The target was a cyanobacterial ester cyclase, possibly a single domain of it: MMYTQQTDYKTVIRDRFYHQAVDGNHLELIDEIFSPDCKFYASGEQEAVGRDAFKDYLSLFREALNFRHSVDDQIAEGDKVTTRWTVRGKHTKSLLGYEGRGNEVLYSGISIFEFNGSGQVVEVWSAFDQLGLHKQLGAAEPTPF

The starting binder was an antibody Fv, with each chain numbered sequentially: VH: QVQLQQSGPELVRPGASVKMSCKASGYIVASSAMHWVKQRPGQALEWIGMIFESLELNTLNQKFRGKATLNVDKSSNTAYMQLSSLTSEDSAVYYCARDNGGLDYWGQGTTLTVSS VL: DIQMTQSPASLSASVGETVTITCRASENIRNSLTWYQQKQGKSPQLLVYNANKLAEGVPSRFSGSGSGTQFSLKINSLQPEDFGGYFCQHDRRPPITFGGGTKLEVK

The site centred on the target's Gly117–Ser118 loop, which met heavy-chain His35, Met50 and Asp99 and light-chain Asp91 and Pro94. Heavy-chain CDR-H2 lay against target helices carrying Tyr9, Val12, Arg16, Glu32 and Ile33, while light-chain arginines paired with the target's Asp79, Glu114 and Glu123. However plausible they seem, all structures and binding effects here were computed, not measured.

Predicted binding, given heavy-chain p.Met50Asn + p.Leu55Asp, dropped sharply. Met50 had rested on target Ser118, and Leu55 on target Val12, Arg16, Glu32 and Ile33. The variant could not be placed reliably, so its contacts were unknown. A carboxylate would plausibly suit that partly greasy, partly acidic patch poorly, but either replacement could have been responsible.

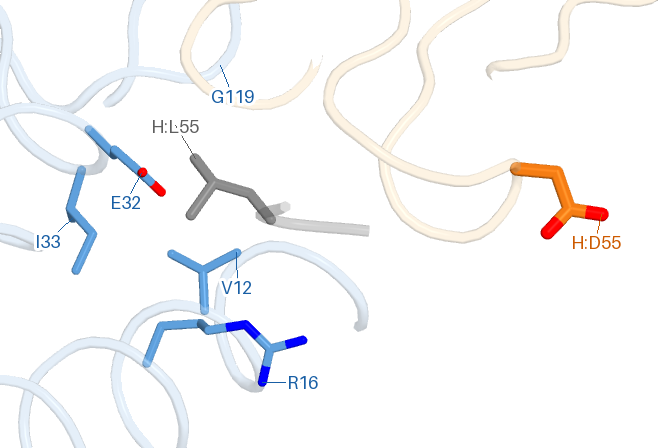
Heavy-chain p.Leu55Asp, overlaid on the earlier pose near target Val12, Arg16, Glu32 and Ile33, with the old side chain gray, the new one orange and target residues blue. Each close-up shows one of several predicted models, with close polar atoms joined by dashes; the text goes by what most predictions agree on, which may be fewer bonds.

The heavy-chain p.Phe52Tyr + p.Leu57Ile variant showed reduced binding in the model. Within CDR-H2, Tyr52 kept target Glu32 but lost Gln120, and Ile57 kept target Tyr9, Val12 and Gly119 but lost Asp8. Heavy-chain Asp99 also stopped packing against target Ser118. These conservative replacements together seemed to loosen the fit.

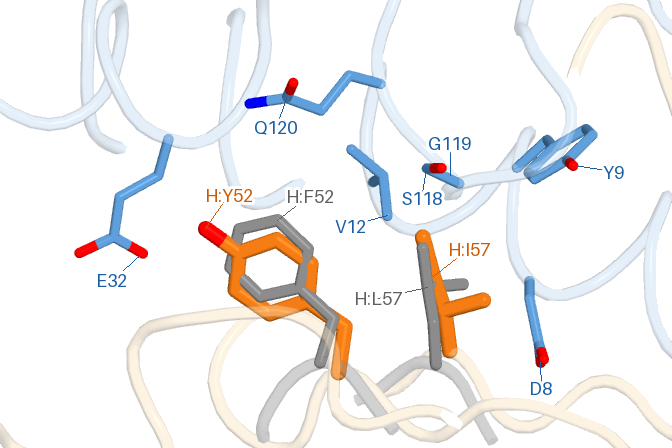
Heavy-chain p.Phe52Tyr + p.Leu57Ile with target Asp8, Tyr9, Val12, Glu32 and Gln120.

Checked in silico, heavy-chain p.Ser31His + light-chain p.Ile96Leu looked like an upgrade. In CDR-H1, His31 gave up serine's hydrogen bond to target Glu32 but still leaned on it. In CDR-L3, Leu96 settled against target Gly117, which isoleucine had only grazed. Closer packing may have helped, though neither replacement was tried alone. This became the current lead.

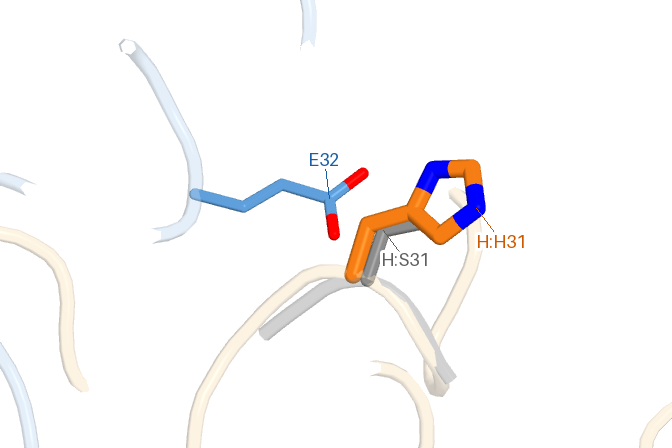
Heavy-chain p.Ser31His beside target Glu32.

With heavy-chain p.Gly101Trp, predicted binding fell. The CDR-H3 tryptophan packed against target Pro36, which glycine had scarcely reached. However, heavy-chain His35 lost its hydrogen bond to target Ser118, Asp99 its packing there, and Leu55 its contact with target Val12. The bulky ring may have nudged the rest of the interface out of place.

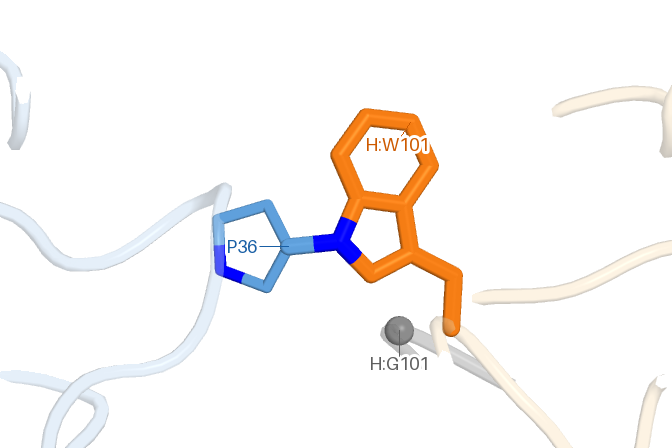
Heavy-chain p.Gly101Trp beside target Pro36.

The heavy-chain p.His35Leu variant showed essentially unchanged computed binding. Histidine had packed against target Ser118 and hydrogen-bonded to it, whereas leucine hardly reached it. Heavy-chain Ala33 picked up packing there, perhaps compensating. That hydrogen bond appeared dispensable, and the current lead stayed.

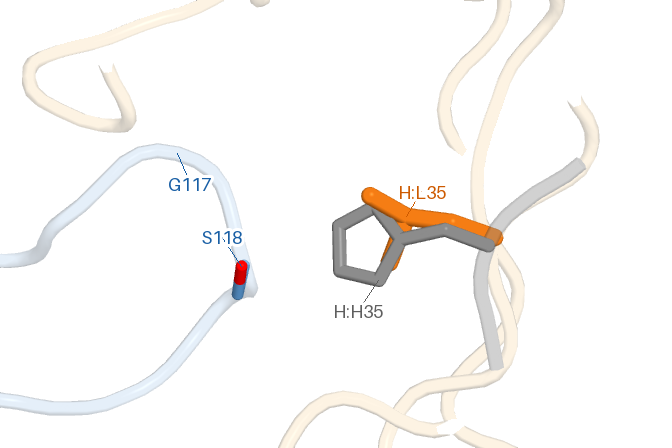
Heavy-chain p.His35Leu near target Gly117 and Ser118.

In silico, heavy-chain p.Phe52Tyr + light-chain p.Pro94Lys came out as a downgrade. Tyr52 hydrogen-bonded to the target's Glu32 backbone but left Gln120. Lys94 kept proline's contact with target Gly117 and bonded to target Gln5 and Tyr9, while light-chain Asp91 bonded to target Ser118. Yet heavy-chain His35, Leu55 and Asp99 suffered the same losses as with Trp101. The new hydrogen bonds apparently did not repay the disturbance.

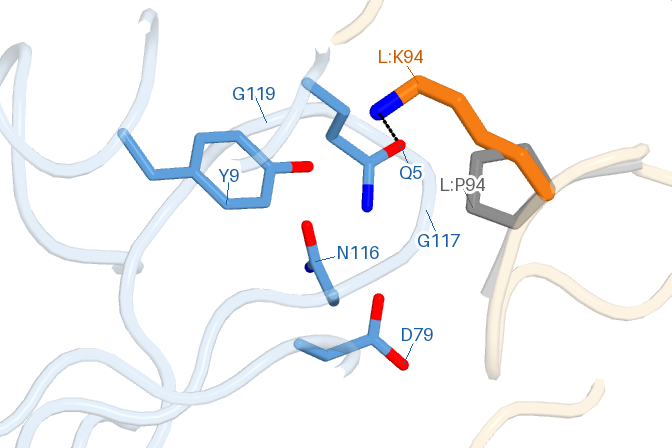
Light-chain p.Pro94Lys near target Gln5, Tyr9 and Gly117.

Modelled binding, given heavy-chain p.Phe52Ser, dropped steeply. The ring had lain against target Glu32 and Gln120, and serine made no lasting contact. Heavy-chain His35, Met50 and Asp99 each lost an interaction with target Ser118, suggesting that the ring also helped seat the neighbouring loop.

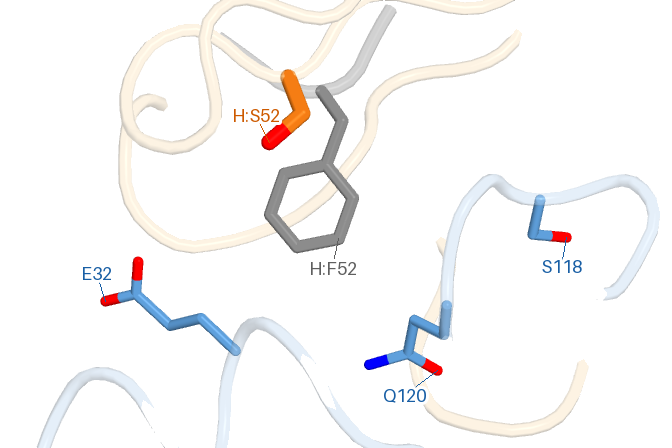
Heavy-chain p.Phe52Ser with target Glu32, Ser118 and Gln120.

The heavy-chain p.Asp99Asn variant showed improved predicted binding. Like aspartate, this CDR-H3 asparagine packed against target Ser118 and hydrogen-bonded to it, and heavy-chain Ala33 now packed there too. A neutral amide probably cost less to bury than a carboxylate while offering a similar shape. This became the current lead.

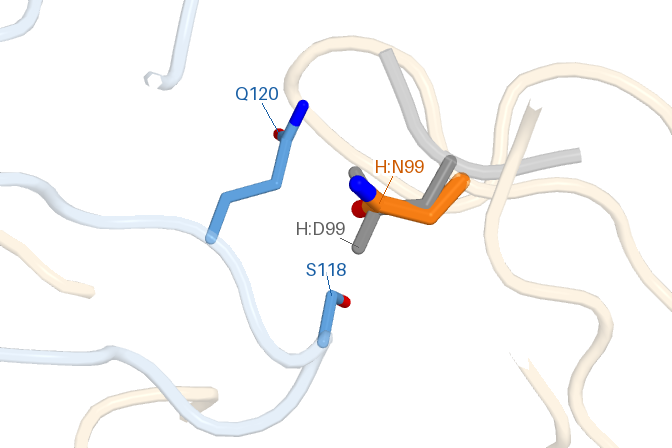
Heavy-chain p.Asp99Asn near target Ser118 and Gln120.

Checked computationally, heavy-chain p.Ser54Glu + light-chain p.Arg93Gln looked like a major downgrade. Position 54 kept its backbone bond to target Arg16, but serine's hydrogen bond to target Glu32 gave way to neighbouring negative charges. Position 93 only skimmed target Asp79 and Gly117 before and after. Repulsion was the likelier cause, although losing arginine near an acidic surface could have contributed.

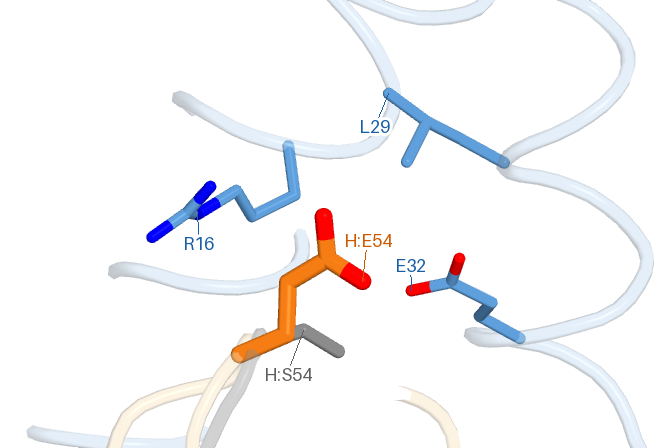
Heavy-chain p.Ser54Glu near target Arg16, Leu29 and Glu32.

With heavy-chain p.Phe52His, predicted binding stayed about level. Histidine lost target Gln120 but still packed against Glu32, so a smaller flat ring seemed sufficient. The current lead kept phenylalanine.

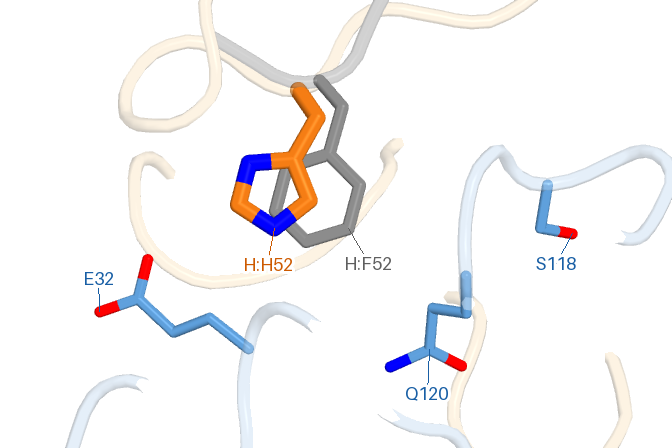
Heavy-chain p.Phe52His with target Glu32, Ser118 and Gln120.

The light-chain p.Pro94Leu variant showed reduced modelled binding. Both residues packed against target Gly117, so the contacts did not explain the decline. Leucine may have given up proline's rigidity in CDR-L3 without adding anything useful.

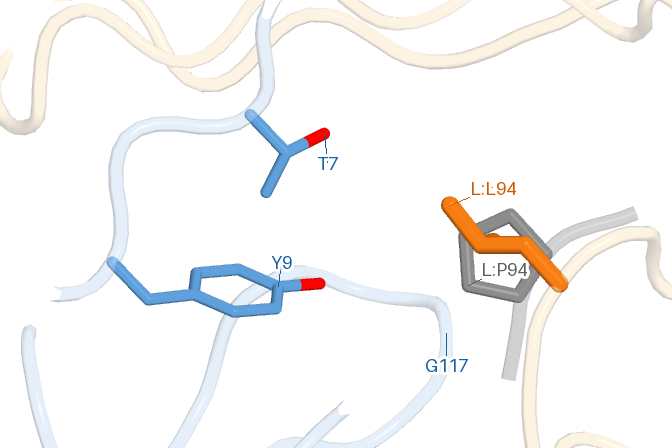
Light-chain p.Pro94Leu near target Thr7, Tyr9 and Gly117.

In silico, heavy-chain p.His31Lys + p.Phe52Gly was a step down. Lys31 packed against target Glu32 as histidine had, without forming a salt bridge, and Gly52 lost the ring's contacts. Heavy-chain Leu55 gained packing on target Glu32, while Ala33 lost target Ser118. The missing ring was the natural suspect, though why this cost less than serine was unclear.

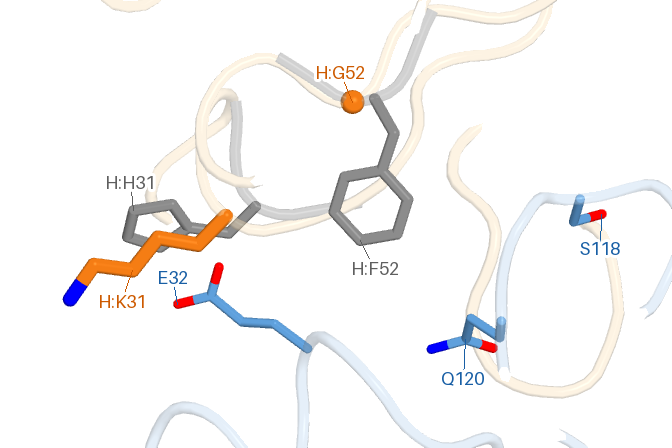
Heavy-chain p.His31Lys + p.Phe52Gly with target Glu32, Ser118 and Gln120.

Predicted binding, given heavy-chain p.Ala33Val, fell a long way. Valine kept alanine's contact with target Ser118 and added Gln120, so the contacts alone gave no warning. Its branched side chain probably crowded a space that fitted only a small residue.

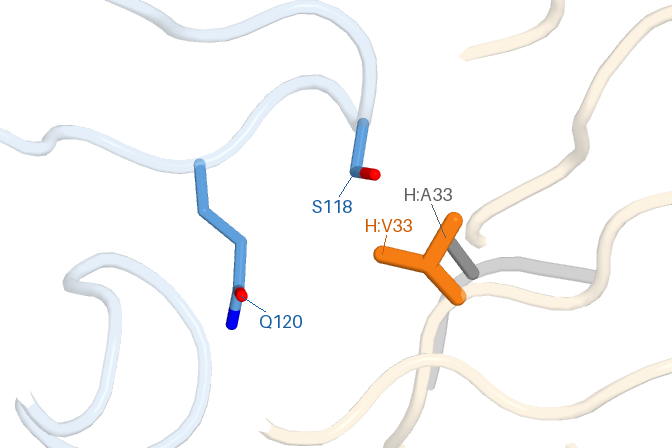
Heavy-chain p.Ala33Val beside target Ser118 and Gln120.

The heavy-chain p.Asn100Asp + p.Gly101Arg + light-chain p.Pro94Gln variant showed improved computed binding. Position 100 remained at the fringe of target Pro36. Arg101 packed against that proline and formed a salt bridge with target Asp37, where glycine had made no stable contact. Gln94 kept the packing on target Gly117 and added hydrogen bonds to its backbone and to target Gln5. No single replacement could take the credit, and all three entered the current lead.

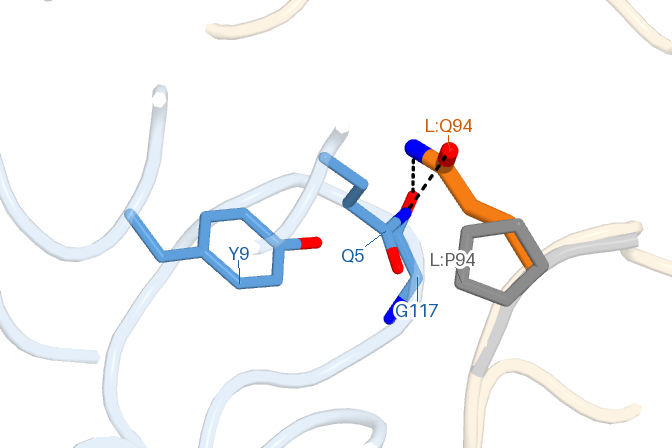
Light-chain p.Pro94Gln near target Gln5, Tyr9 and Gly117.

Checked in silico, heavy-chain p.Arg101Asn looked like a wash. Asparagine still packed against target Pro36 but lost the salt bridge to Asp37. That charge pair therefore seemed to add little, perhaps because water competed for it. The current lead kept arginine.

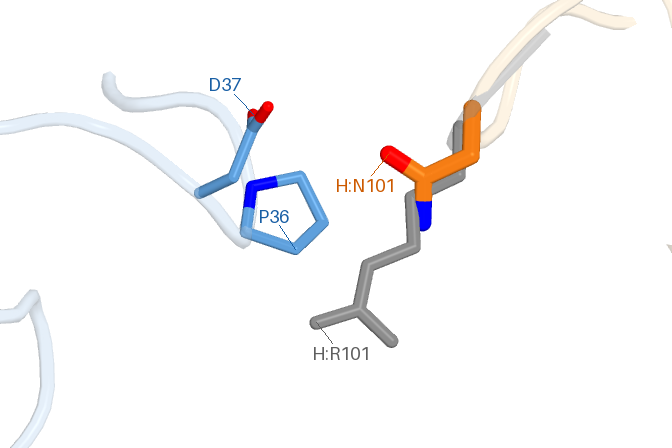
Heavy-chain p.Arg101Asn beside target Pro36 and Asp37.

With heavy-chain p.Ser54Gly, modelled binding held roughly steady. The backbone bond to target Arg16 survived, the hydroxyl's bond to target Glu32 vanished, and heavy-chain Leu55 gained packing on that glutamate. This suggested that the earlier Glu54 variant had suffered from more than a lost hydrogen bond. Serine stayed.

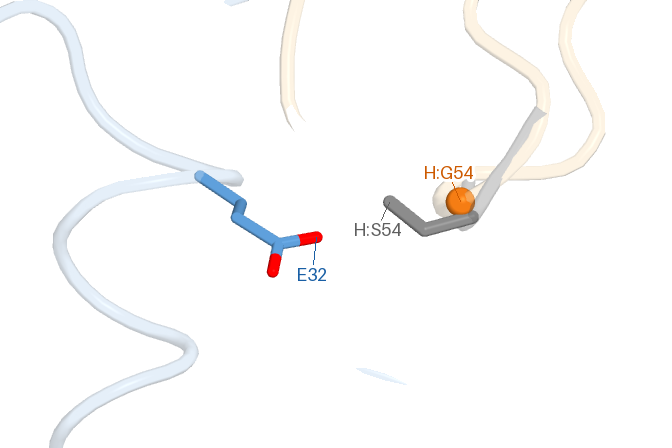
Heavy-chain p.Ser54Gly beside target Glu32.

The light-chain p.Asp91Asn variant showed about the same predicted binding. Asparagine kept the backbone-to-backbone bond with target Gly117, added packing there, and bonded to target Ser118 and its backbone. Heavy-chain His31 and Asp100 also gained hydrogen bonds, to target Glu32 and Gln120 respectively. Why these additions brought no benefit was unclear, and the replacement was not kept.

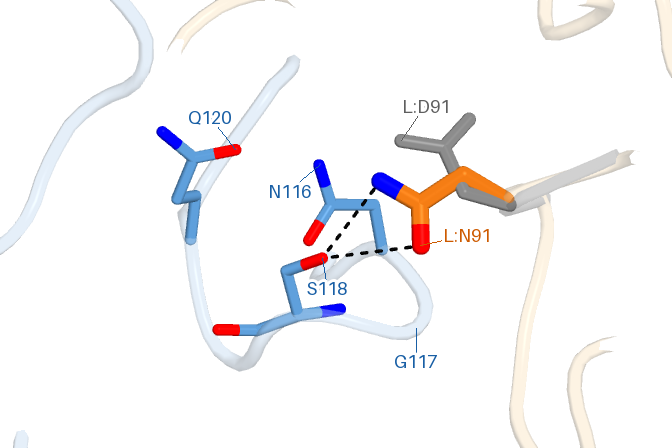
Light-chain p.Asp91Asn near target Asn116, Gly117, Ser118 and Gln120.

The best design overall carried heavy-chain p.Ser31His + p.Asp99Asn + p.Asn100Asp + p.Gly101Arg and light-chain p.Pro94Gln + p.Ile96Leu. It was predicted to bind far better than the start, with a confidently modelled interface: VH: QVQLQQSGPELVRPGASVKMSCKASGYIVAHSAMHWVKQRPGQALEWIGMIFESLELNTLNQKFRGKATLNVDKSSNTAYMQLSSLTSEDSAVYYCARNDRGLDYWGQGTTLTVSS VL: DIQMTQSPASLSASVGETVTITCRASENIRNSLTWYQQKQGKSPQLLVYNANKLAEGVPSRFSGSGSGTQFSLKINSLQPEDFGGYFCQHDRRQPLTFGGGTKLEVK

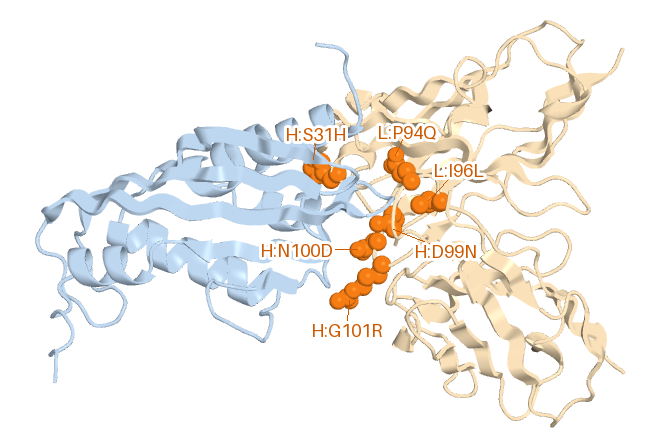
The final complex, with the target pale blue, the binder pale orange and side chains differing from the start as orange spheres.

So what did this target want? The predictions favored a close fit around its Gly117–Ser118 loop, with a small alanine at heavy-chain 33 and a neutral amide at heavy-chain 99. Light-chain Gln94 and Leu96 and heavy-chain His31 belonged to improved combinations, though their separate contributions were unknown. Against the target's helices, the predictions favored phenylalanine or histidine at heavy-chain 52 and serine or glycine at 54, with Met50, Leu55 and Leu57 left in place. Beside target Pro36, heavy-chain 101 accepted arginine or asparagine. The salt bridges from heavy-chain Glu56 and light-chain Arg30 and Arg92 remained in the final design but were never tested.

The predictions argued against removing the ring at heavy-chain 52, valine at heavy-chain 33, tryptophan at heavy-chain 101 and leucine at light-chain 94. Less certainly, because they came in pairs of replacements, they also disfavored tyrosine at heavy-chain 52 and acidic side chains near target Glu32. Extra contacts alone did not reliably improve predicted binding.